A histidine on one of the target's helices stands out at this site, where it lies against a tryptophan of the starting binder. The target is an IrrE N-terminal-like domain-containing protein from Bifidobacterium, and its partner is a 63-residue minibinder with three helices and two strands.

Target sequence: MTPTRAHDLPVLRGLSYGAMRHVVDNLDIEVRSAILPHGYYGLYDDVRKLILIHRNMTYTMKRCTLAHELIHWVYGDNTCRGTMGARMEHRTRRETATLLLDPVEYASAENIYEGDAALIALELDVTEQVVKDYQALVLDRRQYV

Starting binder sequence: VLDDEANAKTPEDREYARRDAPNEVRVTEAAILRLLRNGQIWPSAEGGKTSDEQIAELERKLA

Predicted structure:
Amino acid sequence: MTPTRAHDLPVLRGLSYGAMRHVVDNLDIEVRSAILPHGYYGLYDDVRKLILIHRNMTYTMKRCTLAHELIHWVYGDNTCRGTMGARMEHRTRRETATLLLDPVEYASAENIYEGDAALIALELDVTEQVVKDYQALVLDRRQYV
Amino acid sequence: VLDDEANAKTPEDREYARRDAPNEVRVTEAAILRLLRNGQIWPSAEGGKTSDEQIAELERKLA
């Protein structure tokens, strides 16, 4: 089955990178390991329906990167440039954070670590960027910004 | 050269580390720039840069 929205993806929260790859093997998208230039974590190629994940990253980074690129695939994002591309990337960051973080577990970690994104990220096994995206794009949206 | 296998924490991580090694690809900055200019790829990069910002940086670096 090919999902048409991020919430139609199989549940990925809590899976190791390898378990995520196993789930992805049942989807119409190919994932490969790659050596990418410095500063690049992964990429989605809409023409080839291919995801590349940089080899030299932690498994936490690989998980979060794979989830991010899978969301581009789900929406069929095929233009990365301009205002349209920026909107697609913003949506993707918001939905990655929603996919990987359980609101109840997040609230518990936030209370314990007093909103410290790095400590919350360690506790919930996601990148600091995913936590920051959740704070800014999921929680702060409720404030009209 | 398979540091992923040595660092794997689960059986599935080890499985994909082994599976990935013979199929690994190397991608250059020039290739990323070309593919970004065509709008073909969505890279995830340090710092959350937009694709247009990445293009500008790569053009400057490779000029």

All structures and outcomes here are computed rather than measured, and real binding may differ. Each design is built on the reference, meaning the best design so far, and is compared with it. The starting binder is the first reference.

## Design 1: W42F

The predicted interaction with the target benefits from W42F. On binder strand 2, Trp42 lies against target His72, Met88 and the loop around Thr79, and hydrogen-bonds to the backbone of target Asp77. Phenylalanine gives up that bond and some packing, but stays against His72, Met88 and the loop and keeps the backbone pairing with target Tyr44. The smaller ring may fit more comfortably. This design becomes the reference.

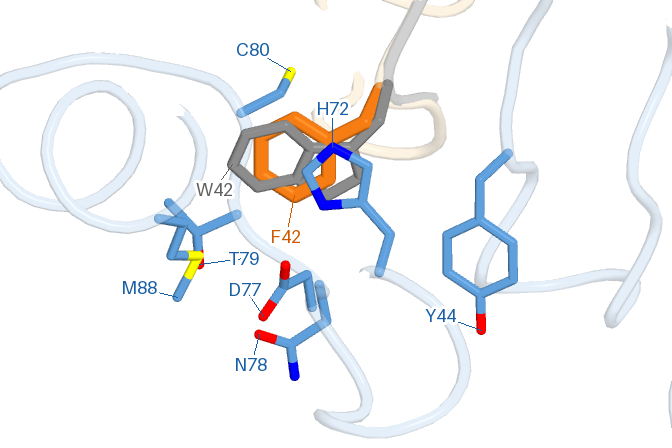
W42F, with the old side chain in gray, the new one in orange, and target residues including Tyr44, His72 and Met88 in blue. These views use one predicted model apiece and draw its polar contacts as dashes; some don't hold up in repeat predictions, and the text doesn't count them.

## Design 2: K9R and S44F

In summary, K9R with S44F is a neutral change in the prediction. Binder loop residue Lys9 has no stable partner, whereas Arg9 reaches target Tyr59 and Thr60 and forms a salt bridge with Asp125, perhaps offset by the positive charge of nearby target Arg63. On strand 2, Phe44 trades serine's hydrogen bond to target Glu69 for packing against Tyr41, Thr65 and His68. Neither mutation is kept.

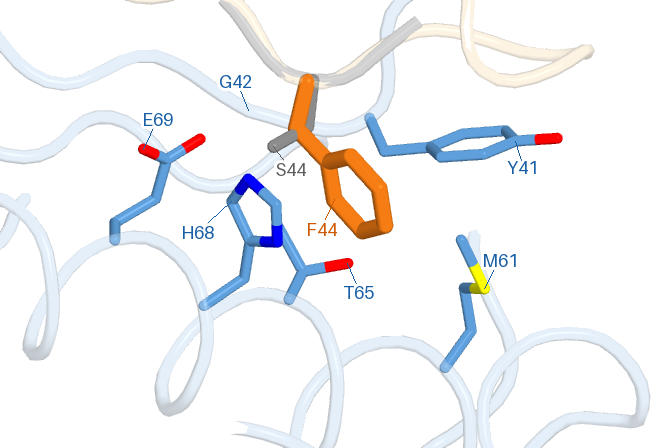
S44F beside target Tyr41, Thr65, His68 and Glu69.

## Design 3: S44F

Put simply, with S44F alone the binder is expected to hold the target much as before. Its backbone still pairs with target Tyr41 and Gly42, and ring packing again replaces the Glu69 bond. Binder Gln40 also loses its backbone bond to target Asp46. Gains and losses plausibly cancel, and the reference stands.

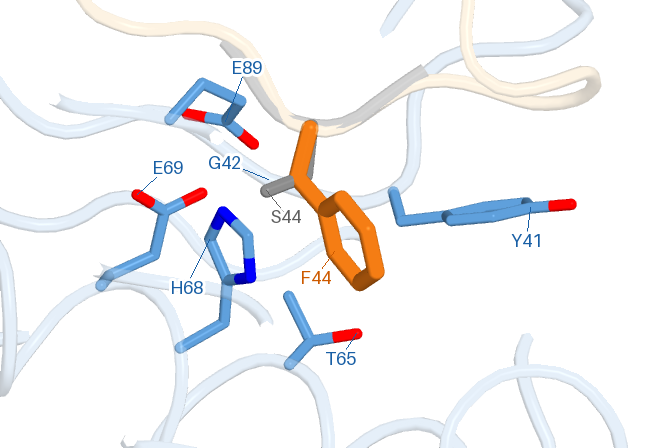
S44F with target Tyr41, Gly42, His68 and Glu69.

## Design 4: V27E

The takeaway for V27E is that predicted binding holds steady. On binder strand 1, both residues pair with the backbone of target Ile35 and touch Leu36. Glutamate adds contact with target Leu52 and a salt bridge to Arg48, which may only repay the cost of drawing a charge out of water. Val27 stays.

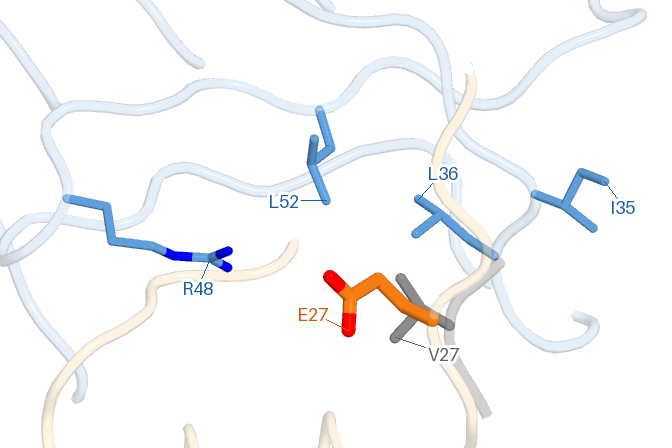
V27E among target Ile35, Leu36, Arg48 and Leu52.

## Design 5: I41W

Variant I41W is predicted to lower affinity. Binder loop residue Ile41 rests on target Leu43, Tyr44 and Asp45. Tryptophan leaves Tyr44, reaches Leu52 and hydrogen-bonds to Asp45. Farther off, binder Asp3 gains contacts, but Tyr16 loses packing and Asp4 loses its salt bridge to target Lys62, so the bulky ring may shift how the binder sits. Ile41 stays.

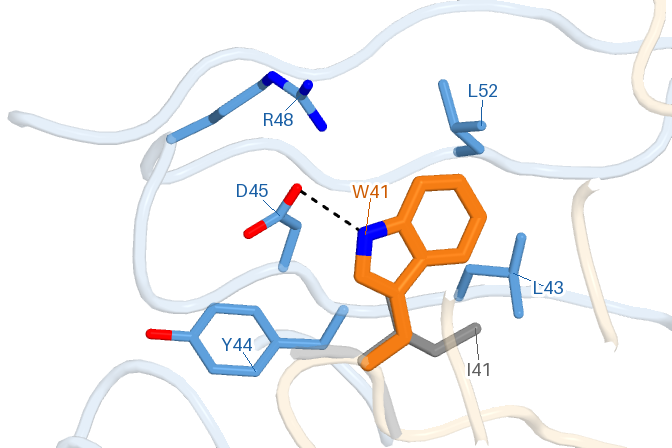
I41W next to target Leu43, Tyr44, Asp45 and Leu52.

## Design 6: N23R and S44F

The modelled interaction is essentially unaffected by N23R with S44F. On binder helix 1, Arg23 keeps asparagine's backbone hydrogen bond to target Arg32 and adds a salt bridge to Glu30, although repulsion from Arg32 may cancel the benefit. Binder Phe44 repeats its exchange of a hydrogen bond for packing. The reference is unchanged.

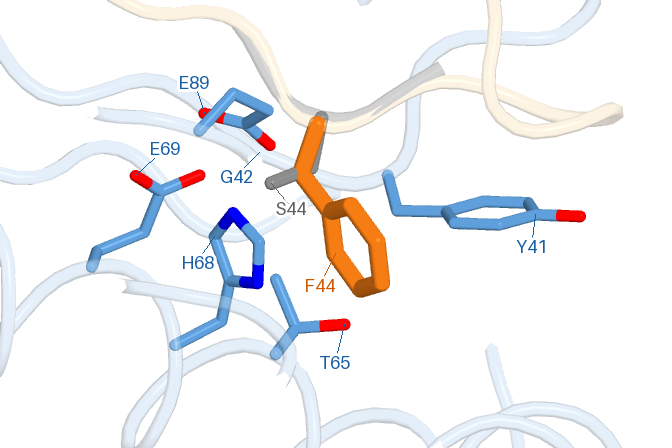
S44F near target Tyr41, Thr65 and His68.

## Design 7: F42P and S44L

F42P with S44L amounts to a neutral change in computed binding. Proline has no amide hydrogen, and binder position 42 loses its backbone bond to target Tyr44 while still touching His72, Asp77 and Met88. Binder Leu44 drops serine's hydrogen bonds and leans on target Tyr40 and Leu43. Nonpolar contact may compensate, but the contacts do not fully explain this tolerance. Neither mutation is kept.

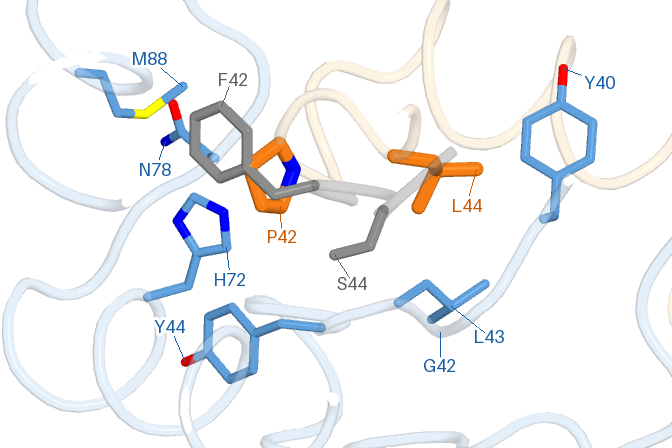
F42P and S44L with target Tyr40, Leu43, Tyr44, His72 and Met88.

## Design 8: D13T

In short, D13T is predicted to leave the binder's grip about the same. On helix 1, Asp13 hydrogen-bonds to the backbone of target Gly18 and touches Tyr59. Threonine does both and adds contact with target Tyr17, suggesting that a small hydrogen-bonding group matters more here than charge. Asp13 stays.

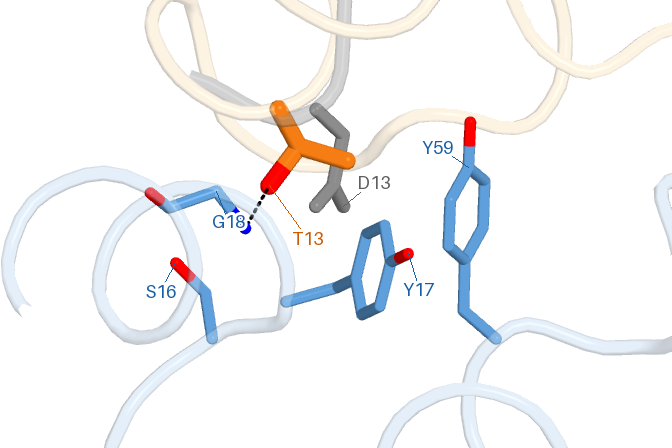
D13T beside target Tyr17, Gly18 and Tyr59.

## Design 9: Q40D

For Q40D, the upshot is steady predicted binding. Binder loop residue Gln40 hydrogen-bonds to target Asp45. The shorter, negative aspartate loses that contact but keeps the backbone pairing with target Asp46 and the packing against Val47, so the side-chain bond appears dispensable. The reference stands.

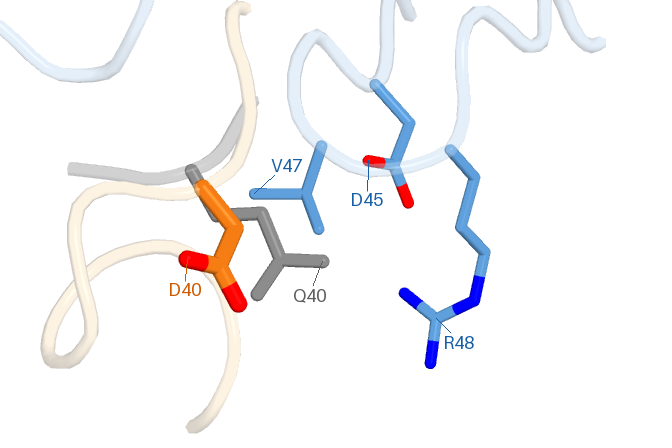
Q40D with target Asp45, Val47 and Arg48.

## Design 10: A45Y

Variant A45Y is modelled as affinity-preserving. Ala45, on binder strand 2, already touches target Tyr40, and tyrosine extends the contact only to Gly39. Much of the ring probably remains in solvent. Ala45 stays.

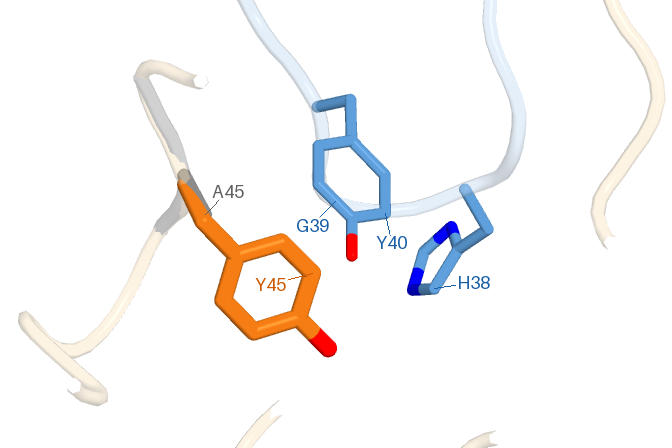
A45Y alongside target His38, Gly39 and Tyr40.

## Design 11: E15L, S44A and D52N

The computed interaction is little affected by E15L, S44A and D52N together. Binder position 15, on helix 1, has no lasting contact before or after. Ala44 keeps the backbone pairing with target Tyr41 and Gly42. On helix 3, Asn52 loses aspartate's salt bridge to target Arg81 and hydrogen bond to Gly82, which suggests that these contribute little. None is carried forward.

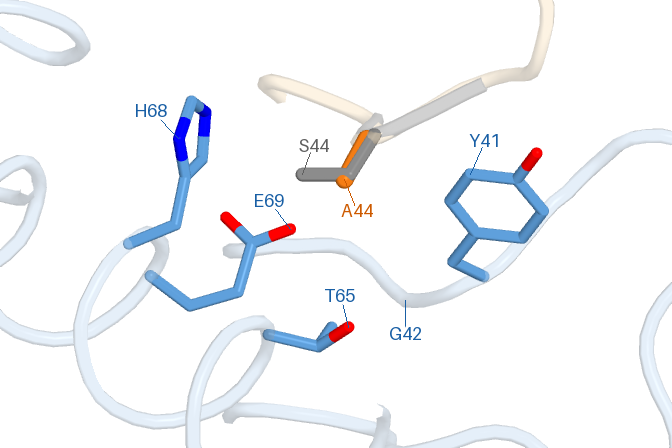
S44A near target Tyr41, Gly42 and Glu69.

## Design 12: D13P, L36F and P43G

D13P, L36F and P43G add up to a large predicted setback. Binder Pro13 loses the hydrogen bond to target Gly18 and the contact with Tyr59, and may distort helix 1. Binder Asp4 also loses its bonds. On helix 2, Phe36 rests against target Tyr40, which leucine only grazes, while Gly43 gives up proline's contact with that ring and may loosen strand 2. The blame cannot be apportioned, and all three are dropped.

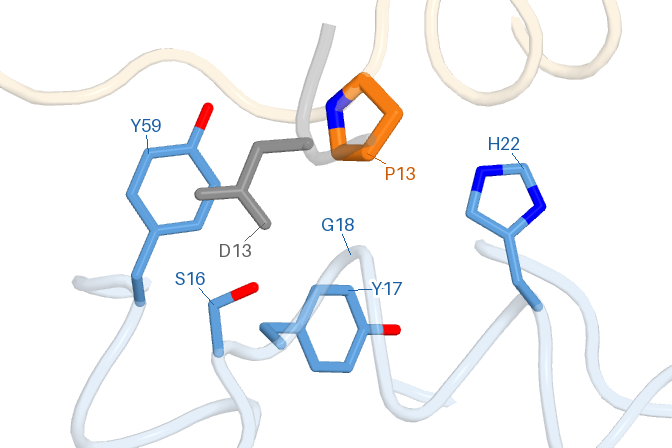
D13P among target Tyr17, Gly18 and Tyr59.

## Design 13: D4P, K9R and Y16W

Put simply, D4P, K9R and Y16W are expected to make the binder stick more tightly. In the opening loop, Pro4 exchanges aspartate's salt bridge to target Lys62 for packing against Arg55, and binder Arg9 again reaches target Tyr59, Thr60 and Asp125. On helix 1, Trp16 covers target Gly18, Arg21, His22 and Asp25 as tyrosine does, but hydrogen-bonds to Gly18 and His22 instead of Asp25.

A stiffer loop and a broader ring may both help, though no mutation is tested alone. This design becomes the reference.

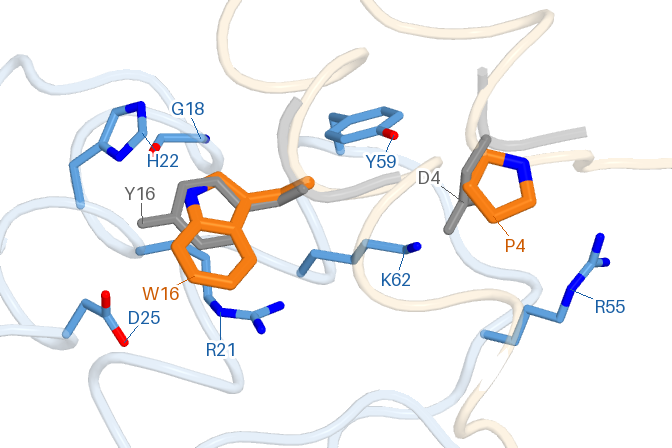
Y16W and D4P with target Gly18, His22, Asp25, Arg55 and Lys62.

## Design 14: A45N

The takeaway for A45N is that modelled binding stays level. Like alanine, binder Asn45 touches target Tyr40, and its amide finds no hydrogen-bond partner on the target. As with tyrosine, extra size seems to offer little here. Ala45 stays.

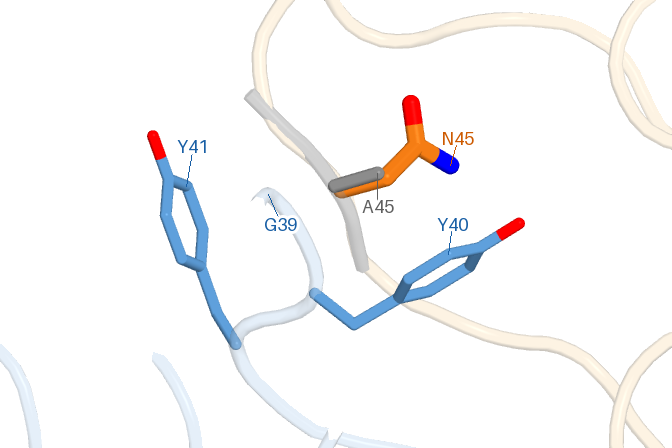
A45N beside target Gly39, Tyr40 and Tyr41.

## Design 15: E24K and Q40D

The variant with E24K and Q40D is computed to be affinity-lowering. Binder loop residue Glu24 hydrogen-bonds to target Ser33 and forms a salt bridge with Arg55. Lysine loses both and puts a positive charge near that arginine. Binder Asp40 again lets go of target Asp45. Since Q40D alone is neutral on an earlier reference, the charge reversal is the likelier cause. Neither is kept.

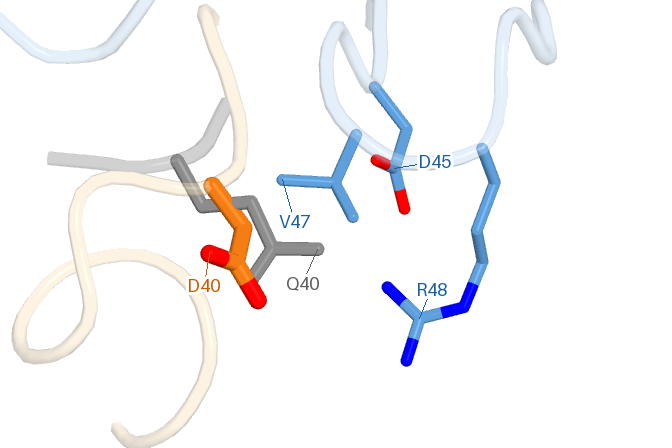
Q40D near target Asp45, Val47 and Arg48.

## Design 16: P43A and S44F

The predicted interaction benefits from P43A with S44F. Binder Ala43 keeps proline's contact with target Tyr40. Binder Phe44 retains its backbone pairing and replaces the bond to target Glu69 with packing against Tyr41, Gly42, Thr65 and His68. Binder Phe42 gains contact with target Gly85, while Gln54 leaves target Tyr40.

S44F alone is neutral on an earlier reference, so removing the rigid proline may let the flanking rings settle, but P43A is never tested alone. This design becomes the reference.

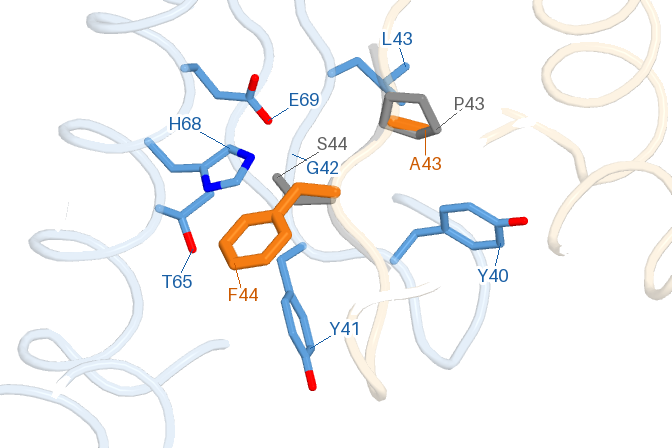
S44F and P43A among target Tyr40, Tyr41, Thr65 and His68.

## Design 17: E15M and N23M

In summary, E15M with N23M is predicted to be neutral. On binder helix 1, Met15 rests against target His22, which glutamate only brushes. Binder position 23 moves from grazing target Ser33 to grazing Arg32. Both seem too peripheral for methionine to bury much surface. The reference stands.

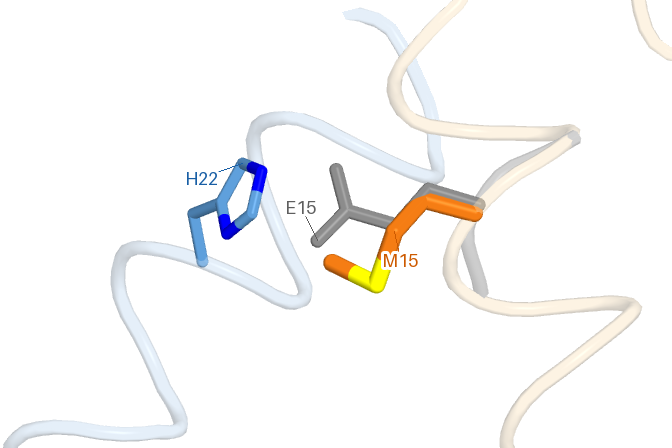
E15M next to target His22.

## Design 18: D13F and F42G

In plain terms, D13F and F42G are expected to make the binder stick far less tightly. Binder Phe13 still touches target Tyr59 but loses the hydrogen bond to Gly18. Binder Gly42 keeps its backbone bond to target Tyr44 but vacates the pocket lined by His72, Met88 and the loop from Asp77 to Cys80. Either loss could contribute, and both mutations are dropped.

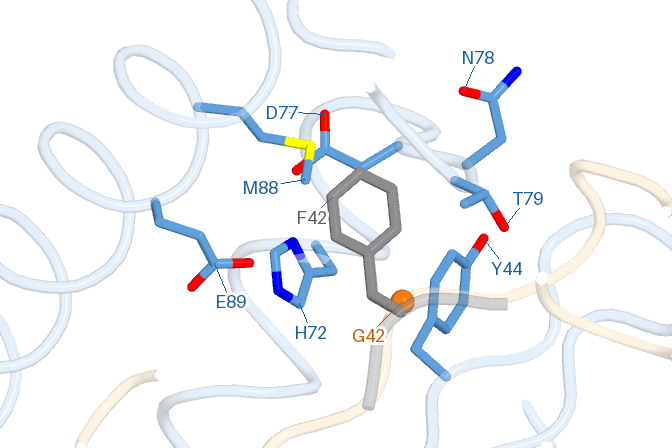
F42G with target Tyr44, His72, Asp77 and Met88.

## Design 19: D13A, N23Y and F42L

The upshot of D13A, N23Y and F42L is that predicted binding deteriorates. Binder Ala13 lacks the bond to target Gly18, and binder Tyr23 finds no stable partner. Leu42 partly fills the pocket, losing packing against target Tyr44, Cys80 and Gly85. Because proline is tolerated there in design 7, the loss at position 13 may matter more, though the effects are not separated. None is kept.

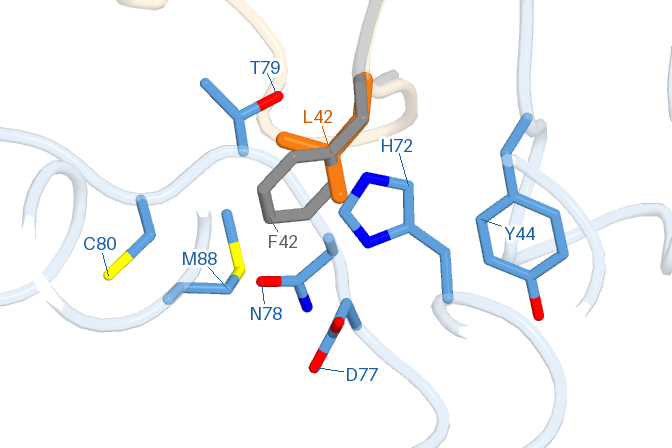
F42L among target Tyr44, His72, Cys80 and Met88.

## The final binder and what the target favors

Design 16 is the best overall, carrying D4P, K9R, Y16W, W42F, P43A and S44F. It is predicted to bind far better than the start, and its interface is modelled with confidence.

Final binder sequence: VLDPEANARTPEDREWARRDAPNEVRVTEAAILRLLRNGQIFAFAEGGKTSDEQIAELERKLA

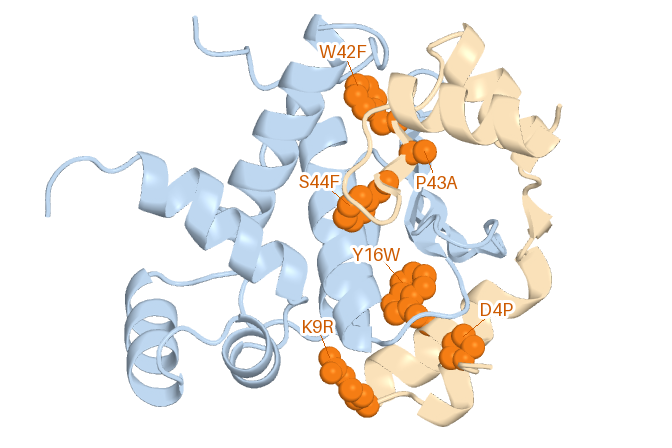
The final complex, with the target in pale blue, the binder in pale orange and the side chains that differ from the start as orange spheres.

The predictions favor a binder whose strands pair with the target backbone at Ile35 and at Tyr41, Gly42 and Tyr44. At binder position 42 they prefer phenylalanine to tryptophan against target His72 and Met88, the only gain traced to a single mutation. Binder Ala43 and Phe44 are favored as a pair, placing another ring against target Thr65 and His68. Binder Pro4, Arg9 and Trp16 are favored as a group.

Among polar residues, the predictions favor a small hydrogen-bonding side chain at binder position 13, aspartate or threonine, facing target Gly18, and glutamate at position 24, facing target Arg55. They disfavor tryptophan in place of binder Ile41. On the less direct evidence of combined mutations, they also argue against lysine at 24, glycine at 42 or 43, and any residue at 13 that loses the hydrogen bond. New salt bridges from binder positions 23 and 27, a nonpolar residue at 15 and extra bulk at 45 bring no predicted gain.